Designing an antibody Fv against a GNAT family protein

A tryptophan on a helix marks this site, which also takes in neighbouring strands and loops. The target is a predicted GNAT family N-acyltransferase from Ignavigranum ruoffiae, and the binder is an antibody Fv with a heavy chain (HC) and a light chain (LC).

Target sequence: MNVSVSFGDQSPIYQDARSIRQTVFVKEQGIDPDIEWDQLDGESYHFVAYLDQTPVATCRLHLDANSSRAHLQRFAVKLEARQQSVGRALLTQMEAWAKDQGIDYIYLSAQQSALPFYLKSNYRQSKEPTFIEAGILHQNLYKSLT

Starting design: VH: EVQLVESGGGLVKPGGSLKLSCTASGFTFSNFAMSWVRQTPEKRLEWVAFINARGSIKYYPDTVKGRFTISRDNAENTLYLQMSSLKSEDTAIYYCARLRVGLLLYWGLGTTLTVSS VL: DIQMTQSPSSLSASLGGRVTITCKASQDIFQFVAWYQHKPGKGPRLLIHYTSQLQPGIPSRFSGSGSGRDYSFSISNLEPEDVATYYCLQFYKRRSFGAGTKLELK

The predicted pose of the binder on its target:
Amino acid sequence: MNVSVSFGDQSPIYQDARSIRQTVFVKEQGIDPDIEWDQLDGESYHFVAYLDQTPVATCRLHLDANSSRAHLQRFAVKLEARQQSVGRALLTQMEAWAKDQGIDYIYLSAQQSALPFYLKSNYRQSKEPTFIEAGILHQNLYKSLT
Amino acid sequence: EVQLVESGGGLVKPGGSLKLSCTASGFTFSNFAMSWVRQTPEKRLEWVAFINARGSIKYYPDTVKGRFTISRDNAENTLYLQMSSLKSEDTAIYYCARLRVGLLLYWGLGTTLTVSS
Amino acid sequence: DIQMTQSPSSLSASLGGRVTITCKASQDIFQFVAWYQHKPGKGPRLLIHYTSQLQPGIPSRFSGSGSGRDYSFSISNLEPEDVATYYCLQFYKRRSFGAGTKLELK
Repeated sequence: MNVSVSFGDQSPIYQDARSIRQTVFVKEQGIDPDIEWDQLDGESYHFVAYLDQTPVATCRLHLDANSSRAHLQRFAVKLEARQQSVGRALLTQMEAWAKDQGIDYIYLSAQQSALPFYLKSNYRQSKEPTFIEAGILHQNLYKSLT
Repeated sequence: EVQLVESGGGLVKPGGSLKLSCTASGFTFSNFAMSWVRQTPEKRLEWVAFINARGSIKYYPDTVKGRFTISRDNAENTLYLQMSSLKSEDTAIYYCARLRVGLLLYWGLGTTLTVSS
Repeated sequence: DIQMTQSPSSLSASLGGRVTITCKASQDIFQFVAWYQHKPGKGPRLLIHYTSQLQPGIPSRFSGSGSGRDYSFSISNLEPEDVATYYCLQFYKRRSFGAGTKLELK
């Protein structure tokens, strides 16, 4: 498995990330395209995992303007690549890249169904209360990259 | 305005030690990763140390690993480079630089280290 | 380690002219390239980040492009203040600089 990273919305890597997000979030999960395509892609880092040159998983990091913190968003694994440890490998390699760049804190809002995945990867629950968005329960999570 | 001021350079014999300092002002020092970069007499730029914002992650190239130690004091807004087992090829102007995602965005004016017998 | 091969090592050009400097990486760096200007007695100045994005306050006569392993930096309408040494930097994996290009005016 190979993971590639790019910045912004003008790269072949971003086009692969966009295709995965279209398949997983828009088509499979039915997320409104106006919500999915939120205009942050041009200022974010996009990661794509490849199996035999086929793009199978993606995630996005959006950096805080005045700190070494980053927001993890849009984490998606295509159906045919699930249960092959692709998601955990992508997360681990993204974290290694972030550390090398001087990012030392990652935060996200996880749907309830994704909590076990992030907790197994040593993300911690925030003390903030859970919340509901679009009918789905969410939990704020974080990890220090020490 | 962002300011980075290096100090502590000088003349040192081979095998000697020296500690450089960099005082930061005009920004929240504890929010940013920092690096030391040197310019050799041949005018090459070499990255020589990296430290993350809280000081828990440090990286060095093989040329200085084991001989140089980067550190920071976030309460005093100061970055350090402890150098030991100095060699003539360590002769350079040393700059401290503020990082944003790998980019060396702001640099000091530099301090000169000369290693000679 | 990712090596950046910068060429040429020096340039001489006329006022108002155009110059181009290239950097070739030892592996794909996915446009994680920056360009710096360095004048004696000053710290280096970032001109361009992420291949082509000008820093605030940098004149539009500076430009950058490239992809894969091959990257270029150009200065048009050369002015006396452009006399400097220019460096590429890759920041895809750790950091490494090109060897530099000294620009002089005829």

Every structure and binding outcome here is computed, not measured. Numbering is sequential along each chain rather than by antibody convention. Binder residues carry HC or LC, and unprefixed residues, like that tryptophan, W97, are the target's. Each mutant is built on the running best, initially the starting design, and compared with it.

1. LC F32 in CDR-L1 lies against the target's V5, S6, Y45 and W97, while LC Y50 in CDR-L2 touches F7 and hydrogen-bonds to its backbone. Is the mutant with LC F32->Y and LC Y50->I expected to bind worse? Yes, far worse. No reliable pose emerges. A hydroxyl may suit that largely hydrophobic patch poorly, and isoleucine cannot keep the bond to F7, so either substitution could be responsible.

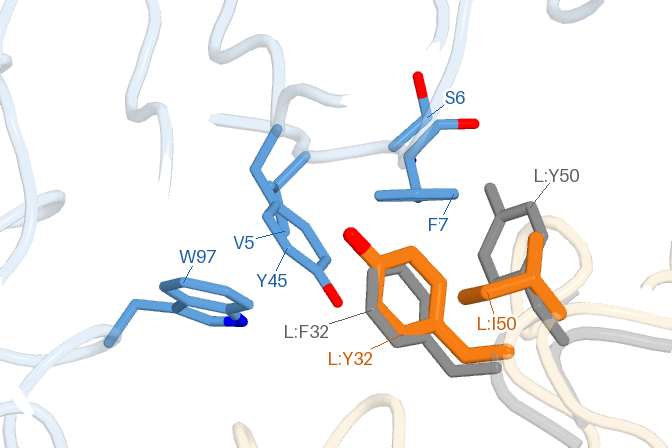
LC F32->Y and LC Y50->I, with old side chains gray, new ones orange, and target V5, S6, F7, Y45 and W97 blue. Dashes in these pictures mark polar contacts in a single prediction; the discussion ignores those that don't recur across predictions.

2. Does predicted binding improve with LC F32->V alone, which shrinks the side chain facing Y45 and W97? No, it is far worse. The binder's placement becomes uncertain. Valine is hydrophobic, but probably too short to span the patch.

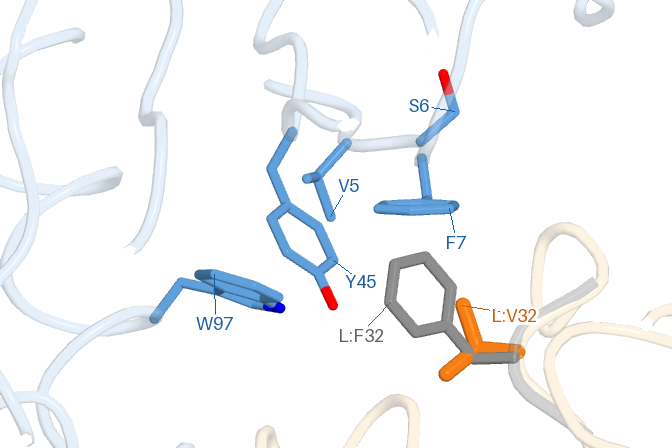
LC F32->V, laid onto the earlier pose, beside target V5, Y45 and W97.

3. Assume LC F32->R is introduced against the same patch. Is binding predicted to drop? Yes, steeply. Again there is no dependable pose. Arginine has the reach, but burying its charge among these side chains is probably costly.

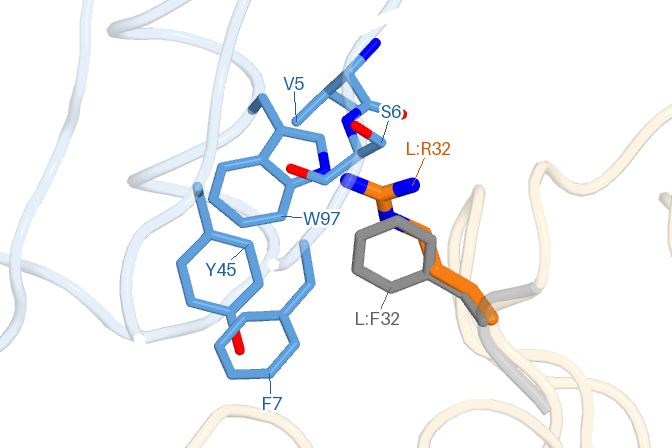
LC F32->R, laid onto the earlier pose, beside target V5, Y45 and W97.

4. HC N31 in CDR-H1 contacts the target loop from N66 to S68, and HC V101 in CDR-H3 nestles against Y45, L63, W97 and Q101. Is the mutant with HC N31->S and HC V101->P expected to bind worse? Yes, worse. Its contacts are too uncertain to read. Serine may fall short of the N66 backbone, or proline may distort CDR-H3.

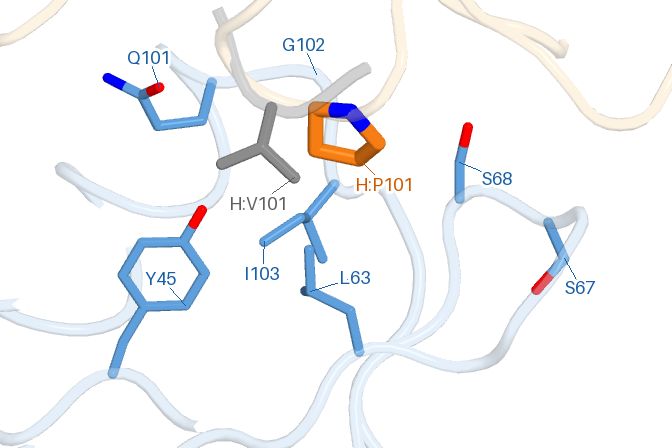
HC V101->P with target Y45, L63 and Q101.

5. HC Y59 in CDR-H2 only grazes K99 and D100, while LC F32 covers the W97 patch. Does the binder fare better with HC Y59->A and LC F32->L? No, predicted binding is about the same, so the starting design stays. The alanine makes no lasting contact, and the leucine brushes V5, F7, Y45 and W97. LC Y92 gains a backbone hydrogen bond to W97, while LC R94 loses its salt bridge to D100. Leucine, longer than valine and still nonpolar, seems a passable stand-in for the ring.

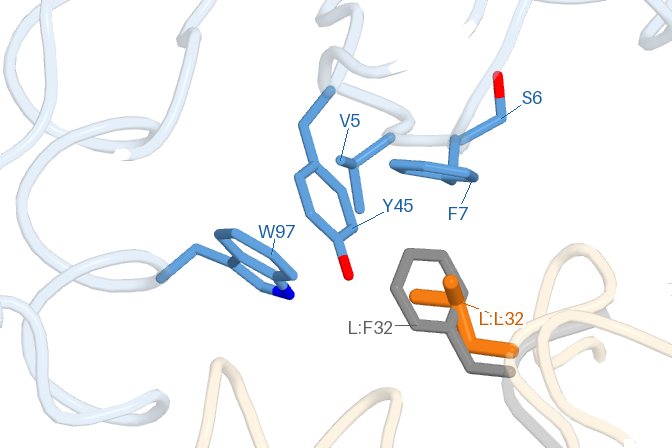
LC F32->L with target V5, F7, Y45 and W97.

6. HC F50 in CDR-H2 rests on the target's G102. Assume HC F50->M is combined with LC F32->Y at the W97 patch. Is binding predicted to drop? Yes, sharply. No trustworthy pose results. Both mutants with tyrosine at LC 32 fare badly, which casts suspicion on its hydroxyl, though neither isolates it.

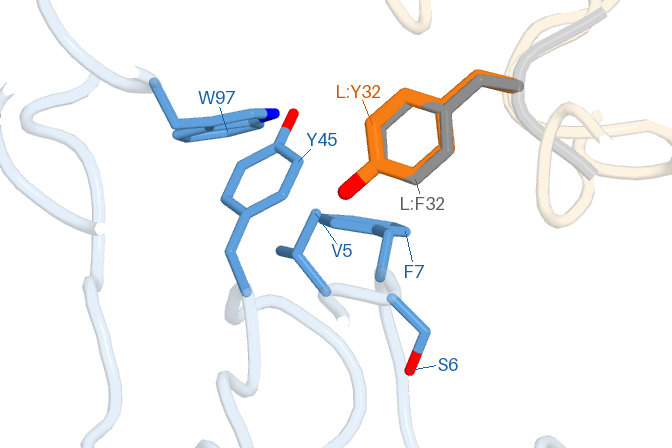
LC F32->Y with target V5, S6, Y45 and W97.

7. HC N31 hydrogen-bonds to N66 and S68, and LC F30 in CDR-L1 leans on I13. Is the mutant with HC N31->D and LC F30->T expected to bind worse? No, far better, and it becomes the running best. HC D31 gives up the N66 bond but pairs backbone to backbone with S68. LC T30 keeps I13 and hydrogen-bonds to the V5 backbone, which a phenyl ring cannot do. Further bonds link HC N52 to D104, HC R54 to L145 and LC Y92 to W97. Better polar pairing plausibly explains the gain, but the credit cannot be divided.

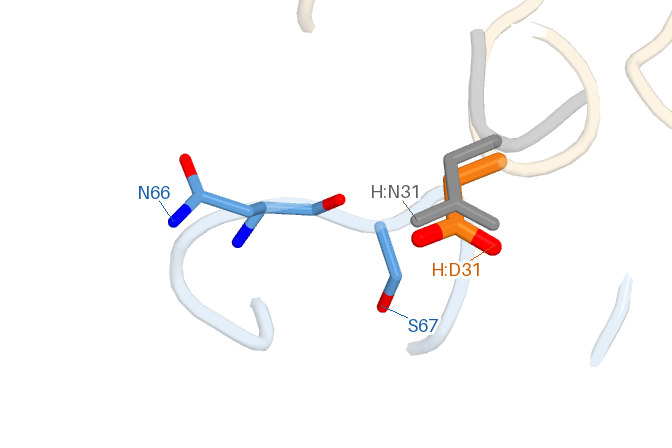
HC N31->D with target N66 and S67.

8. HC S56 in CDR-H2 just reaches L145. Does predicted binding improve with HC S56->N? No, it worsens. Asparagine only skims L145 and T146, while HC R54 loses its bond to the L145 backbone and HC R100 leaves A65. The larger side chain may unsettle the fit while adding little.

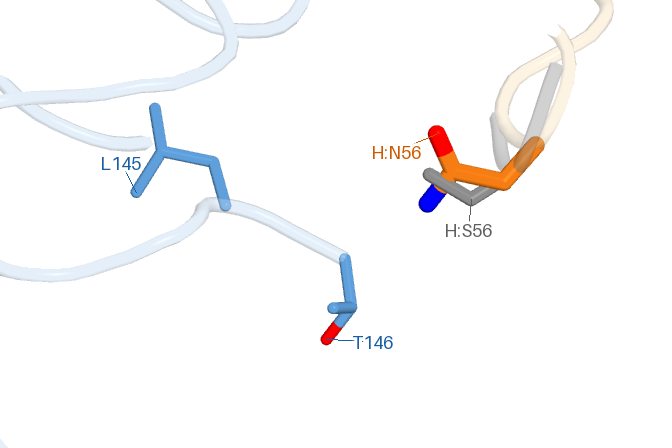
HC S56->N with target L145 and T146.

9. HC D31 lies along S67 and S68, while HC R54 in CDR-H2 forms a salt bridge with D104 and bonds to S144 and L145. Assume HC D31->S and HC R54->S are introduced. Is binding predicted to drop? No, it stays about level, and the running best is unchanged. HC S31 keeps a backbone bond to S68, HC S54 hardly meets D104, and HC N52 loses its bond there. The contacts do not explain why these losses cost so little.

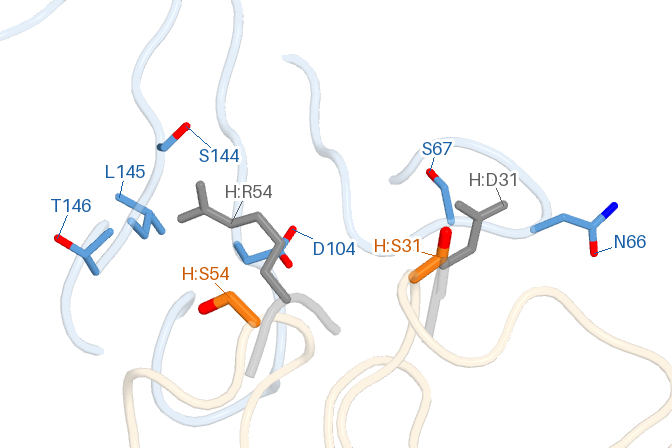
HC R54->S and HC D31->S with target N66, S67, D104 and S144.

10. HC V101 sits against Y45, L63, W97 and Q101, and LC Y50 bonds to the F7 backbone. Is the mutant with HC V101->S and LC Y50->W expected to bind worse? Yes, worse. The pose shifts, with serine only grazing Y45, and tryptophan touching F7 and Y45 without the hydrogen bond. Lost hydrophobic packing at HC 101 is a plausible cause, though the tryptophan may contribute.

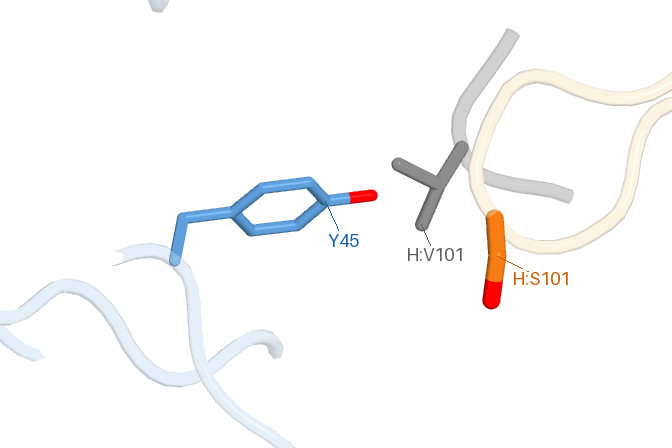
HC V101->S beside target Y45, with the old binder laid onto the new pose.

11. HC F50 covers the target's G102, and HC V101 fills the space by L63. Does predicted binding improve with HC F50->Y and HC V101->I? No, it is far worse. Yet tyrosine bonds to the K99 and G102 backbones, and isoleucine keeps valine's partners while adding I103 and a backbone bond to Q101. Elsewhere, HC D31 loses its bonds to S68 and HC F32 leaves N66. Extra bulk may displace CDR-H1, but the contacts do not explain so large a fall.

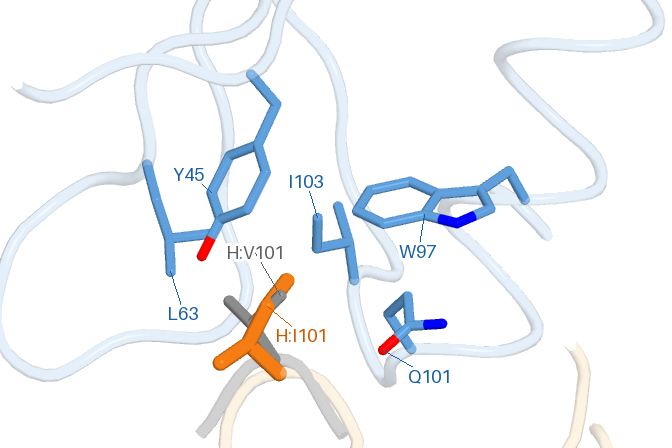
HC V101->I with target Y45, L63, W97, Q101 and I103.

12. LC T30 touches I13 and bonds to V5, while the backbone of LC F91 in CDR-L3 bonds to Q101. Assume LC T30->D and LC F91->P are introduced. Is binding predicted to drop? Yes, greatly. The binder has no well-defined placement. A charge beside I13 may be unwelcome, or proline may bend the backbone that meets Q101.

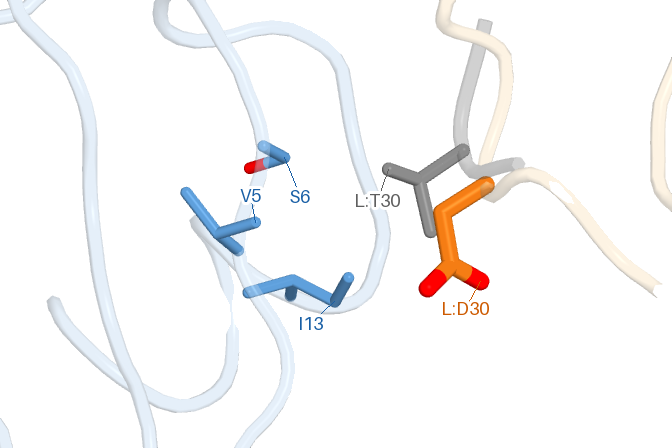
LC T30->D with target V5, S6 and I13.

13. HC A33 in CDR-H1 scarcely reaches the target's S68 and G102, while LC R94 in CDR-L3 forms a salt bridge with D100. Is the mutant with HC A33->F and LC R94->G expected to bind worse? No, better, and both substitutions join the running best. The new ring lies against S67, S68 and G102, and the glycine bonds to D100 through its backbone. HC D31 moves its backbone bonds from S68 to S67 and picks up A65 and N66. The ring probably fills a gap between two target loops, though the glycine may help too.

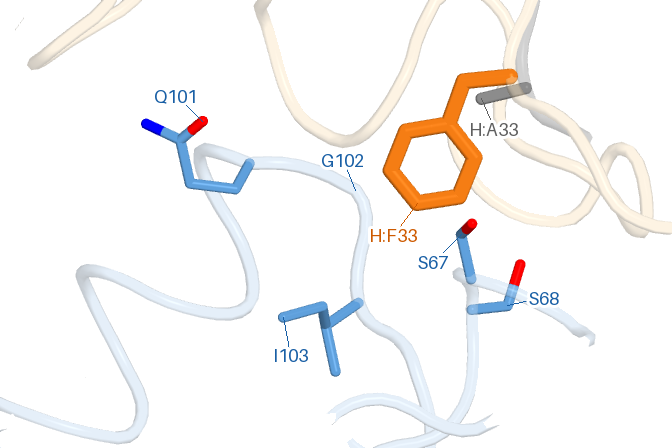
HC A33->F beside target S67, S68 and G102, with the old binder laid onto the new pose.

14. In CDR-H2, HC N52 now hydrogen-bonds to the target's G102 and D104, while HC Y59 bonds to the K99 backbone and touches D100. Does predicted binding improve with HC N52->I and HC Y59->F? No, it is far worse. No convincing pose appears. Both substitutions remove hydrogen-bonding groups, probably leaving polar target atoms without partners.

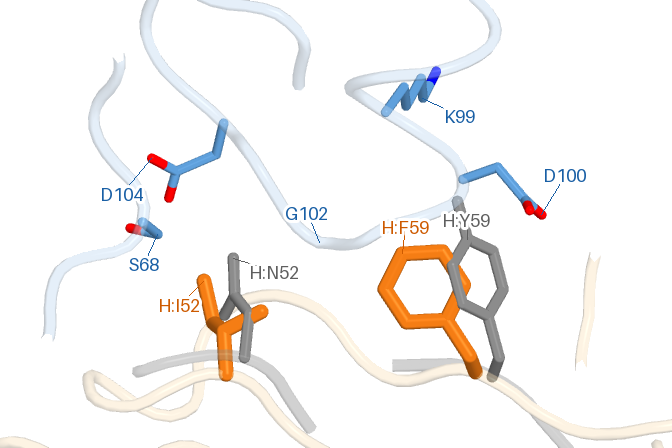
HC N52->I and HC Y59->F with target K99, D100, G102 and D104.

15. HC F50 rests on the target's G102, and the backbone of HC A53, also in CDR-H2, bonds to S68. Assume HC F50->T and HC A53->L are introduced. Is binding predicted to drop? Yes, by a wide margin. Threonine makes no stable contact, leucine presses on D104, and HC D31 loses contacts from A65 to S67. Uncovering the glycine or crowding an aspartate with a nonpolar group could each be costly.

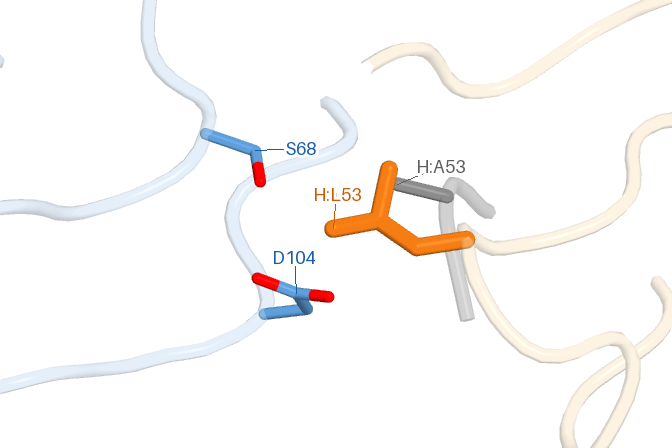
HC A53->L beside target S68 and D104, with the old binder laid onto the new pose.

16. HC G102 in CDR-H3 bonds through its backbone to the target's Q101, which LC F91 now touches only lightly. Is the mutant with HC G102->N and LC F91->Y expected to bind worse? Yes, far worse. Asparagine bonds to Q101 and tyrosine merely brushes it, while HC D31 loses its hold on A65 and S67. There may be too little room around Q101 to add atoms without disturbing the fit elsewhere.

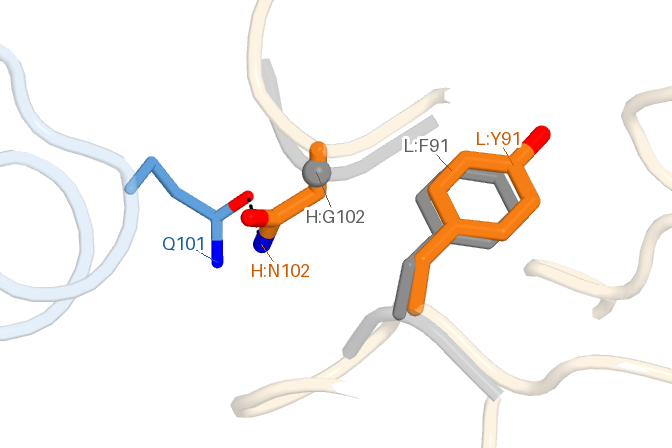
HC G102->N and LC F91->Y with target Q101.

17. LC Y92 in CDR-L3 lies against V5, and its backbone bonds to W97 and Q101. Does predicted binding improve with LC Y92->L? Yes, and this mutant becomes the running best. Leucine keeps the backbone bonds but gives up the packing on V5. The ring appears dispensable, although the contacts do not show why replacing it helps.

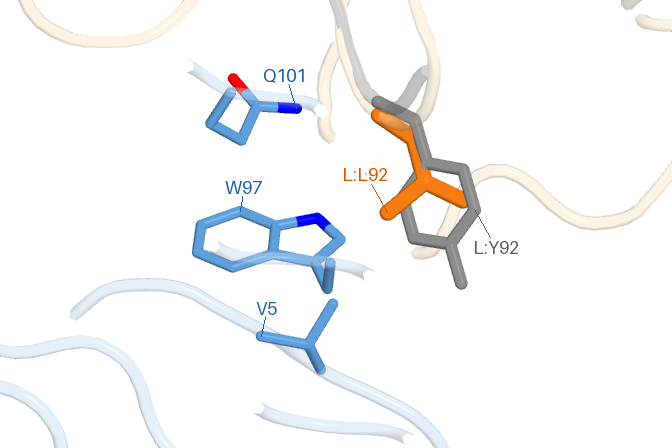
LC Y92->L with target V5, W97 and Q101.

The overall best carries HC N31->D, HC A33->F, LC F30->T, LC Y92->L and LC R94->G. It is predicted to bind far better than the start, with a confidently modelled interface.

Final design: VH: EVQLVESGGGLVKPGGSLKLSCTASGFTFSDFFMSWVRQTPEKRLEWVAFINARGSIKYYPDTVKGRFTISRDNAENTLYLQMSSLKSEDTAIYYCARLRVGLLLYWGLGTTLTVSS VL: DIQMTQSPSSLSASLGGRVTITCKASQDITQFVAWYQHKPGKGPRLLIHYTSQLQPGIPSRFSGSGSGRDYSFSISNLEPEDVATYYCLQFLKGRSFGAGTKLELK

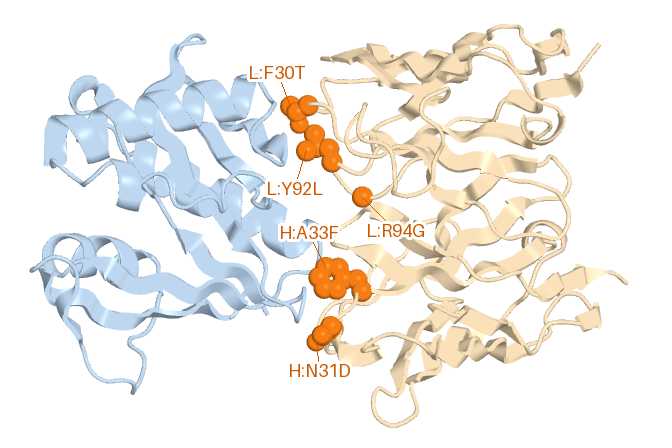
The whole final complex, with the target pale blue, the binder pale orange and side chains that differ from the start as orange spheres.

So what does this target want? At the patch around V5, Y45, L63 and W97, the predictions favor nonpolar side chains of fitting size: phenylalanine at LC 32, with leucine apparently tolerated, and valine at HC 101. Nearby, they favor threonine at LC 30 for the V5 backbone and tyrosine at LC 50 against F7 and Y45. The helix bearing W97, D100 and Q101 is held largely by binder backbone, from HC G102 and LC F91, LC L92 and LC G94.

Over the target's loops, the predictions favor phenylalanines at HC 33 and HC 50 against G102, backbone pairing between HC 31 and S67, and hydrogen-bonding side chains at HC 52, HC 56 and HC 59 facing D104 and K99. The salt bridges from HC 54 and LC 94 appear expendable.

They argue against a short or positively charged residue at LC 32 and asparagine at HC 56. Less certainly, because those substitutions come in pairs, they disfavor tyrosine at LC 32, prolines at HC 101 and LC 91, replacing HC F50, stripping polar groups from CDR-H2, and crowding Q101. Above all, they favor a fit across the whole site, since a mutant can gain contacts locally and still be predicted to bind far worse.